Fitting a nanobody to an acidic surface of VNG_1401C

A surface rich in glutamate and aspartate poses a chemical problem: its carboxylates are well hydrated, and a binder that covers them must make up for the water it displaces. The site considered here, on the UPF0179 protein VNG_1401C of Halobacterium salinarum, mixes such acids with prolines and a few hydrophobic side chains. All structures and binding outcomes below come from computation, not measurement.

The target sequence is MPITLLGPRLADPGTEFVYHGPADDCEGCPYRQQCLNLTEGVRYEVTDVREGGQVLDCAVHDEGAVAVDVEPTTIPATVPSKGAYAGSKGKLAGPCPHTECPSHEFCEPAGASFDTEYQIAEIDGEPPHDHCALDRDLTLVEFAPAER

The starting binder, a nanobody, is QVQLQESGGGLVQPGGSLRLSCAASGFTFSPLYESWVRQAPGEGREWVSSIILSRGSTYYADSVKGRFTIARDNVKNTLYLLMDSLKSDDTAVYYCARKDRAGSKRESWGQGTQVTVSS

Structure prediction before any mutation:
Amino acid sequence: MPITLLGPRLADPGTEFVYHGPADDCEGCPYRQQCLNLTEGVRYEVTDVREGGQVLDCAVHDEGAVAVDVEPTTIPATVPSKGAYAGSKGKLAGPCPHTECPSHEFCEPAGASFDTEYQIAEIDGEPPHDHCALDRDLTLVEFAPAER
Amino acid sequence: QVQLQESGGGLVQPGGSLRLSCAASGFTFSPLYESWVRQAPGEGREWVSSIILSRGSTYYADSVKGRFTIARDNVKNTLYLLMDSLKSDDTAVYYCARKDRAGSKRESWGQGTQVTVSS
Repeated sequence: MPITLLGPRLADPGTEFVYHGPADDCEGCPYRQQCLNLTEGVRYEVTDVREGGQVLDCAVHDEGAVAVDVEPTTIPATVPSKGAYAGSKGKLAGPCPHTECPSHEFCEPAGASFDTEYQIAEIDGEPPHDHCALDRDLTLVEFAPAER
Repeated sequence: QVQLQESGGGLVQPGGSLRLSCAASGFTFSPLYESWVRQAPGEGREWVSSIILSRGSTYYADSVKGRFTIARDNVKNTLYLLMDSLKSDDTAVYYCARKDRAGSKRESWGQGTQVTVSS
């Protein structure tokens, strides 16, 4: 189970984030190995907070850092409903210009690419929009965690 | 699992304001989104507003944009709908709904709270 350092505001079980790699300011940090223990582009969930949430000095986080356990998690995303089953593969339906749509963050999810097929781990059901402005028939699913 | 309880509905004059609350209780989950949906008598359900919990982004139906505000208190695990400039067309039962990642594949729904804008 990987361990990483997060700012105190993010160090709660259930918090999710996409790891984008080390910050430039991580050079010289005594906890650098823990900061670099994750895979870029992978979405993680905090599963536990270590040492009672003790705040450590960190060059990246102005308020210090807290050690947490994390696990890769699935990416919630919309896919075309046809052929969307747990255990099948799916792709994002394509980009959408309608940033006002409540599903937009699931149609263009952080951590997923439009040209990649993903294993569908689970079906979440209906997305939050009432009607898709592009007339797409969409299902909210969980893409399996990216692997290296 | 999660239980949702709406409150804050009532009778109000046109142009008036109300604040609806939706308290979530039960178990801690990783919610994907929360929504307000309304239903007038004899009508289908109409989506009103949503908040996407990953970034806190808010969304509104055109019919309420500029008049209603969705907000969430993460500490109290409570969703709000602040309604201003109410019109007779806003008369409906208002439901909160919540989609959780690890919970049931169906949305969880409250029992609803009646909003009546008097004529």

Residues are numbered sequentially along each chain, not by an antibody scheme. At the outset, binder L32 and Y33 in CDR1 and I52 in CDR2 gather around target F106, while binder Y59 lies along the target loop from E100 to P102. In CDR3, K99 meets target D124, and R101 pairs with target E16 and E142. Each candidate is made from, and compared with, the best design so far, called the reference.

The first candidate places Y33M, R55H and K99Y on the binder, and predicted affinity falls far below the reference. Binder Y33 had rested against target F106, P127 and P128 and hydrogen-bonded to the E126 backbone. K99 had bonded to the backbone of target D124, whereas R55 only grazed the surface. Methionine offers neither a ring nor a hydroxyl, which may matter, but the candidate has no reliable pose to test that idea.

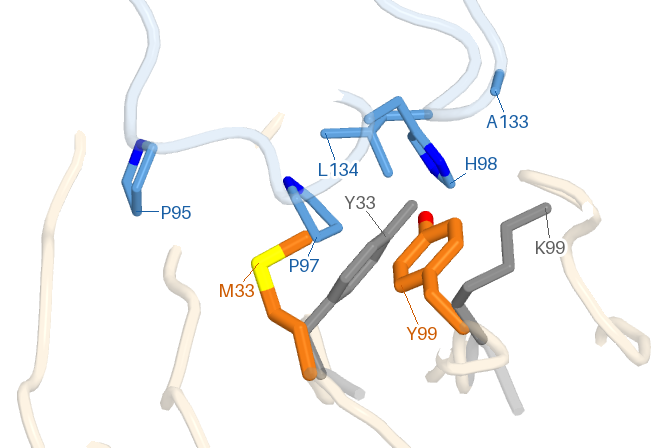
Y33M and K99Y near target P95, P97, H98, A133 and L134, with the old binder laid onto the new pose, old side chains in gray, new ones in orange and target residues in blue. Dashes in these pictures mark polar contacts in a single prediction; some don't hold up in repeat predictions, and the text doesn't count them.

The I52V, S54R and Y59I variant is expected to bind about as well as the reference, which stays. In CDR2, the smaller V52 keeps target F106 but leaves E105, and I59 keeps target E100 and P102 but leaves C101. The pose shifts, and binder Y33 loses its backbone hydrogen bond. Meanwhile R54, replacing a barely engaged serine, forms a salt bridge with target D12 and a hydrogen bond to T15. Gains and losses plausibly cancel.

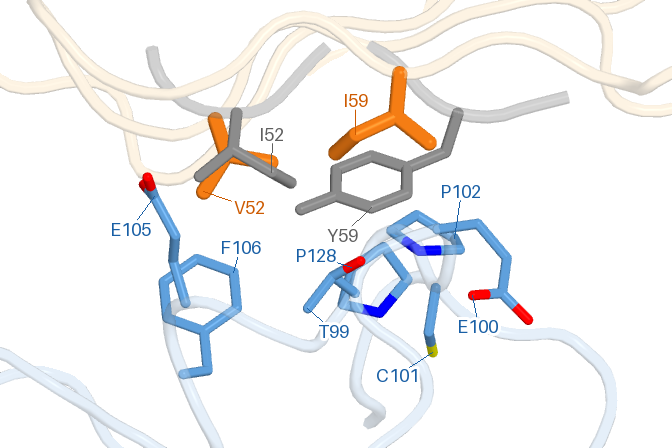
Y59I and I52V beside target E100, C101, P102, E105 and F106.

Bearing L32Y, R55H and R101W, the binder is predicted to bind far less strongly, and it cannot be placed with confidence. Binder L32 had fitted among target P76, F106 and D124, where tyrosine may be too large. Tryptophan at binder position 101 lacks the positive charge that paired with target E16 and E142. Either change could be costly, but their effects cannot be separated.

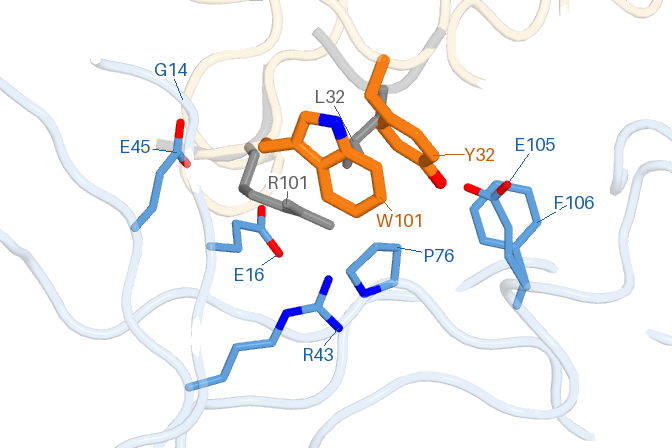
R101W and L32Y near target E16, R43, P76 and F106, with the old binder laid onto the new pose.

The expected effect of S50Y, S54Y and Y59Q is to weaken binding greatly. Both CDR2 serines had only brushed the target, S50 at target P102 and P128 and S54 at target E105. Light contact need not mean room for a ring, and glutamine at binder position 59 also gives up the flat face that covered the target's E100 to P102 loop. No dependable pose emerges, so crowding remains a guess.

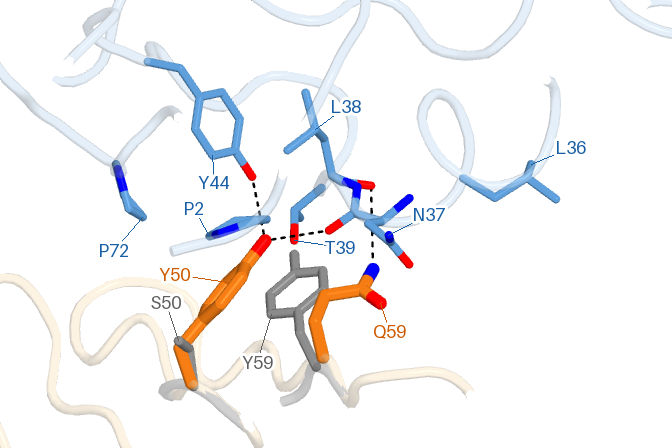
Y59Q and S50Y near target L36, N37, L38 and Y44, with the old binder laid onto the new pose.

Next is the binder carrying S50Y, Y59W and R101T, which is predicted to underperform the reference by a wide margin. Again its placement is uncertain. It enlarges the CDR2 side chains next to target P102 and removes the arginine that bridged to target E16 and E142, so it may combine poor fit with lost charge pairing.

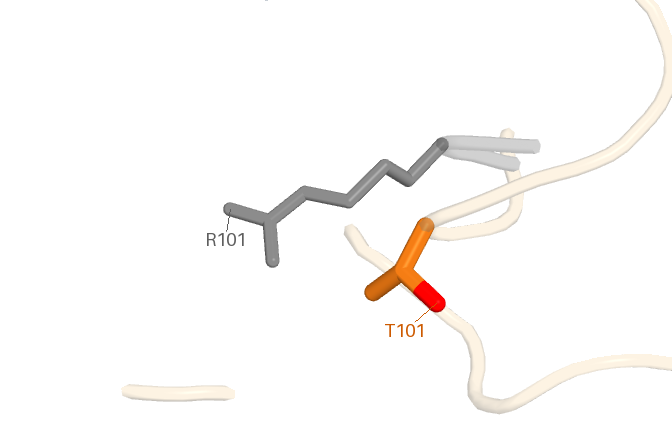
R101T, with the old binder laid onto the new pose and no target residue near enough to draw.

The I52V, K99L and A102G variant's predicted binding surpasses the reference. Binder V52 retains the contacts with target E105 and F106. In CDR3, L99 gives up lysine's hydrogen bond but lies against target D124 and G125, and G102 comes within light contact of target E122 and D124. Elsewhere, binder L32 reaches target L140 and binder S54 bonds to target E105. Close fit may count for more here than positive charge, although no single edit can take the credit. This candidate becomes the reference.

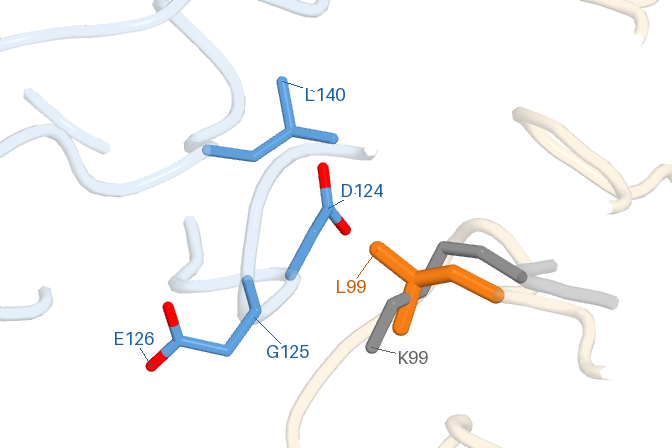
K99L beside target D124, G125, E126 and L140.

With S57T, G102A and G103H on the binder, computed affinity decreases slightly. T57 turns a faint contact with target E105 into a hydrogen bond, A102 bonds through its backbone to target D124, and H103 keeps glycine's backbone bond to target E122. Binder R106 also gains a salt bridge to target E122, while binder S54 loses its bond to target E105. These mostly favorable contacts do not explain the small decline, and the edits are dropped.

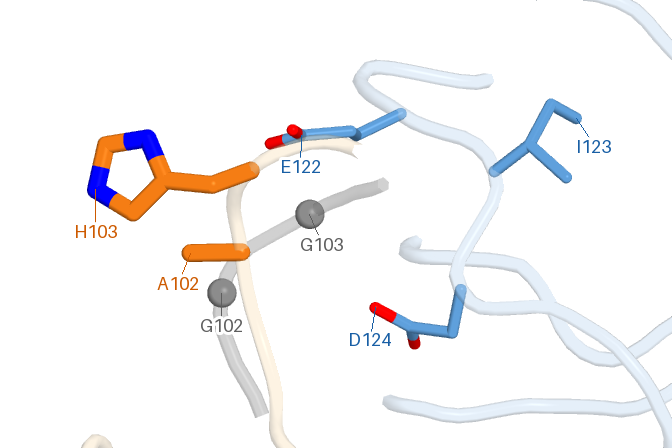
G102A and G103H beside target E122, I123 and D124.

The E34M, G103S and S104G variant is predicted to bind more avidly than the reference, and replaces it. Binder S104 had scarcely met target I123, but G104 makes backbone-to-backbone hydrogen bonds with target I123, D124 and G125. Binder position 103 trades its bond to target E122 for one to the D124 backbone. Having no side chain, glycine probably lets CDR3 approach the edge of this strand. Binder position 34 has no steady contact before or after, though removing its negative charge could also help near an acidic target.

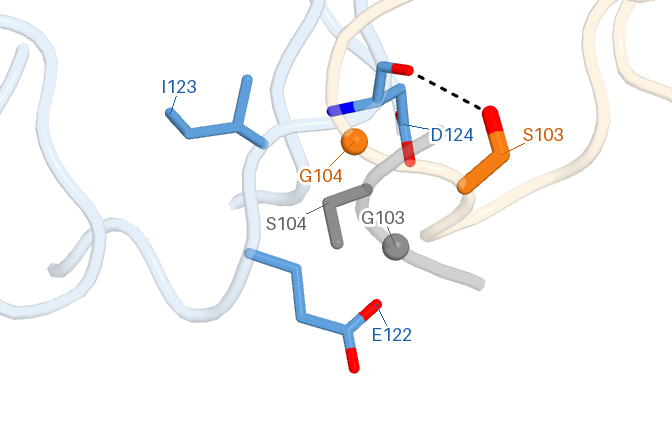
S104G and G103S beside target E122, I123 and D124.

Bearing V52Q, R55Y and Y59V in CDR2, the binder is modelled as binding much less strongly. Y55 spreads over target R43, P76, E105, F106 and P109, far more than arginine touched. However, Q52, though it bonds to the target P102 backbone, sets a polar amide beside target F106. V59 loses tyrosine's contact with target C101, and binder positions 54 and 59 both lose hydrogen bonds to target E105. The added surface apparently does not repay these disturbances.

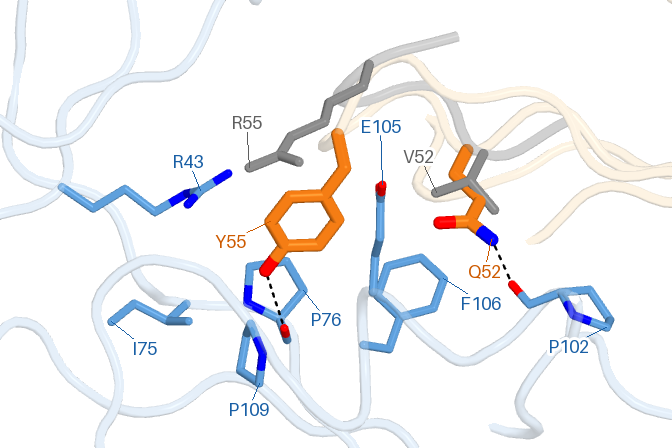
R55Y and V52Q among target R43, P76, P102, E105, F106 and P109.

What L32I, Y33S and V52T do to predicted binding is weaken it sharply. The original residues had covered the target's nonpolar patch, including P76, F106, P127, P128 and L140. The binder now adopts a different pose, in which I32 only skims target F106, while S33 and T52 hydrogen-bond to target E16 and E45, respectively. This suggests that the original cluster holds the nanobody in position.

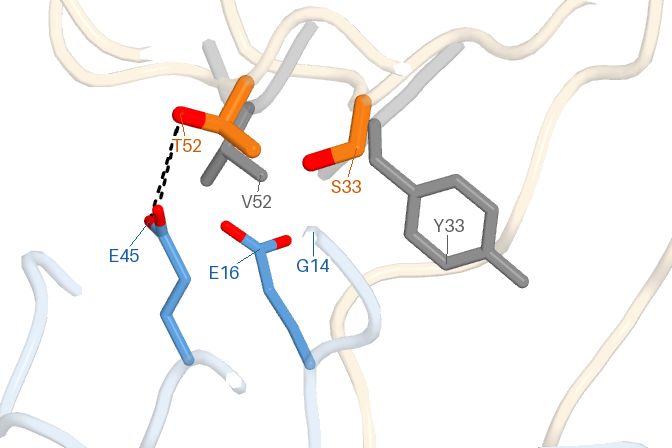
Y33S and V52T near target G14, E16 and E45, with the old binder laid onto the new pose.

The binder carrying Y33W, Y59I and G102H falls far short of the reference in predicted binding. W33 preserves most of tyrosine's contacts but loses target L140, and I59 hardly reaches target E100 and P102. H102 bonds to target E122 where glycine bonded to D124, and binder S103 and G104 lose bonds to target D124 and I123, respectively. Since Y59I appeared earlier in a neutral candidate, disturbance of CDR3 is a plausible contributor.

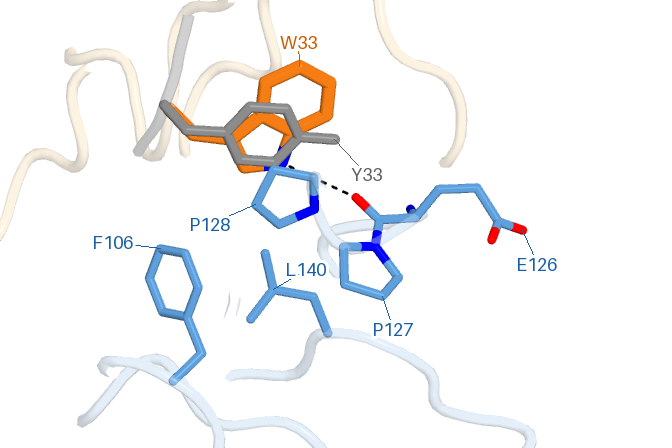
Y33W among target F106, E126, P127, P128 and L140.

The S54H, R101Y and S103W variant's computed binding trails the reference badly. The pose changes: H54 leaves target E105 for E16, T74 and E142, the region binder R101 had occupied. Y101 lies on target E16 and R43 but cannot form salt bridges, and W103 moves from target D124 to F17, V18 and H20. The new contacts seem a poor exchange for charge pairing and a hold on the strand.

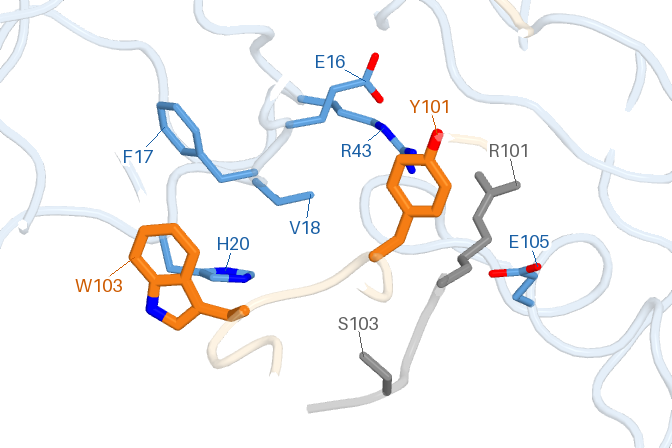
R101Y and S103W near target E16, F17, V18, H20 and R43, with the old binder laid onto the new pose.

With Y33I, S50M and S54R on the binder, predicted affinity drops steeply, and no trustworthy pose is found. Isoleucine cannot reproduce tyrosine's hydrogen bond to target E126, and methionine adds bulk near target P102 and P128. Arginine displaces the serine that bonded to target E105, though S54R was tolerated earlier in other company.

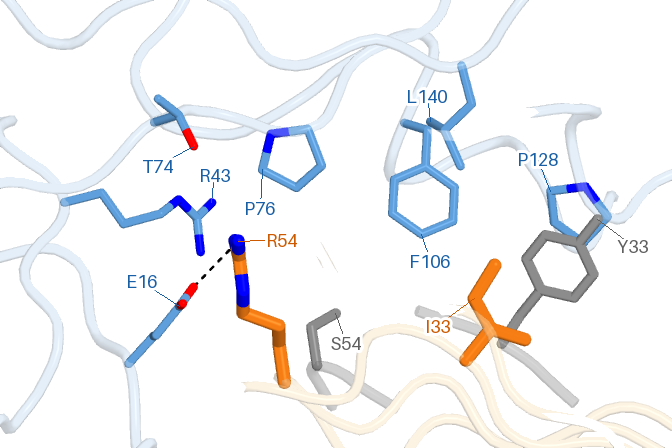
Y33I and S54R with target E16, R43, P76, F106, P128 and L140.

The Y33F, D100R and K105R variant is expected to bind less avidly than the reference. F33 still meets target F106 and P128 but loses P127, L140 and the bond to the E126 backbone. In CDR3, R100 remains as marginal to target D124 as aspartate was, while R105 gains a backbone bond to it. Binder V52 and L99 lose contact with target E105 and G125, respectively. The missing hydroxyl is a reasonable suspect, and the added positive charge finds no salt bridge.

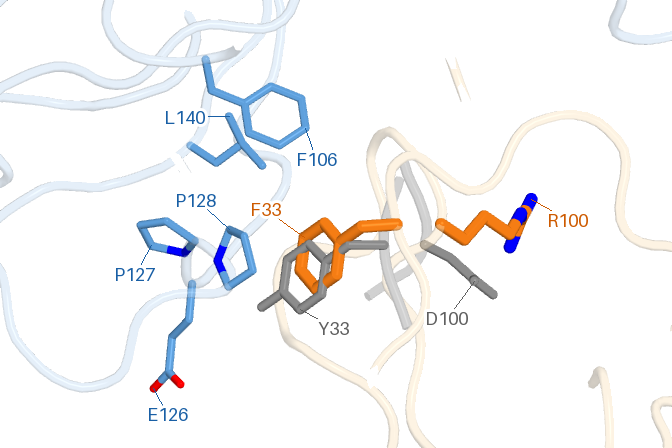
Y33F and D100R with target F106, E126, P127, P128 and L140.

Bearing F29S, K105G and E107P, the binder is predicted to bind slightly more strongly, and the edits are kept. Binder K105 had only grazed target D124, whereas G105 pairs its backbone with that of target E126. P107 rests against the same residue, replacing a glutamate with no steady contact. Binder S103 loses its bond to target D124, and position 29 in CDR1 stays out of contact. Glycine may extend the backbone pairing, while proline may steady the loop and relieve charge repulsion.

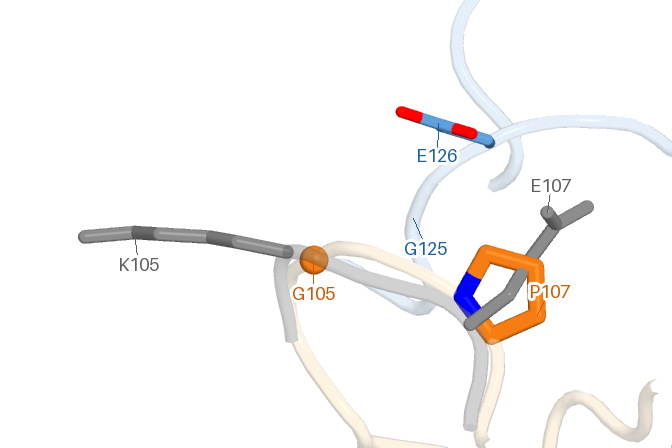
K105G and E107P beside target G125 and E126.

This last candidate is the best overall, carrying F29S, E34M, I52V, K99L, A102G, G103S, S104G, K105G and E107P. It is predicted to bind far better than the starting nanobody, with moderate confidence in the modelled interface.

Its sequence is QVQLQESGGGLVQPGGSLRLSCAASGFTSSPLYMSWVRQAPGEGREWVSSIVLSRGSTYYADSVKGRFTIARDNVKNTLYLLMDSLKSDDTAVYYCARLDRGSGGRPSWGQGTQVTVSS

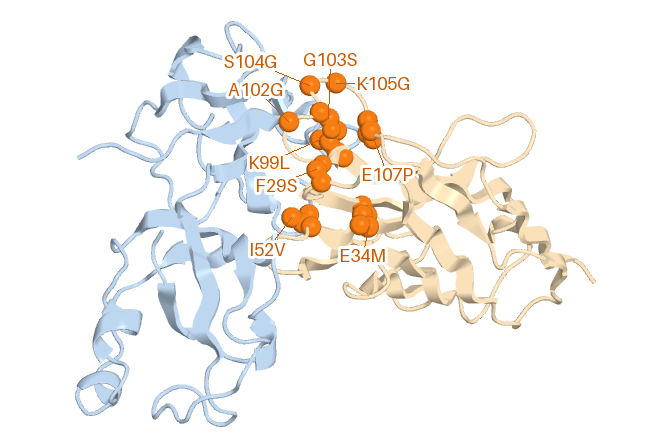
The whole final complex, with the target in pale blue, the binder in pale orange and side chains that differ from the start as orange spheres.

The predictions favor a binder that covers the nonpolar patch around target F106 with leucine at position 32, tyrosine at 33 and a compact hydrophobic residue at 52. They favor tyrosine at binder position 59 along the target's E100 to P102 loop, although isoleucine was once tolerated, and small hydroxyl side chains at 54 and 57 beside target E105. Positive charge appears most useful where it has definite partners, as binder R101 has in target E16 and E142. Along target I123 to E126, the preference is for close backbone contact, with binder glycines at 102, 104 and 105 flanked by L99 and P107.

Because the edits came in groups, these assignments are inferences. On that footing, the predictions argue against replacing binder L32, Y33 or R101, making position 52 polar, or putting bulky side chains at 50, 102 and 103.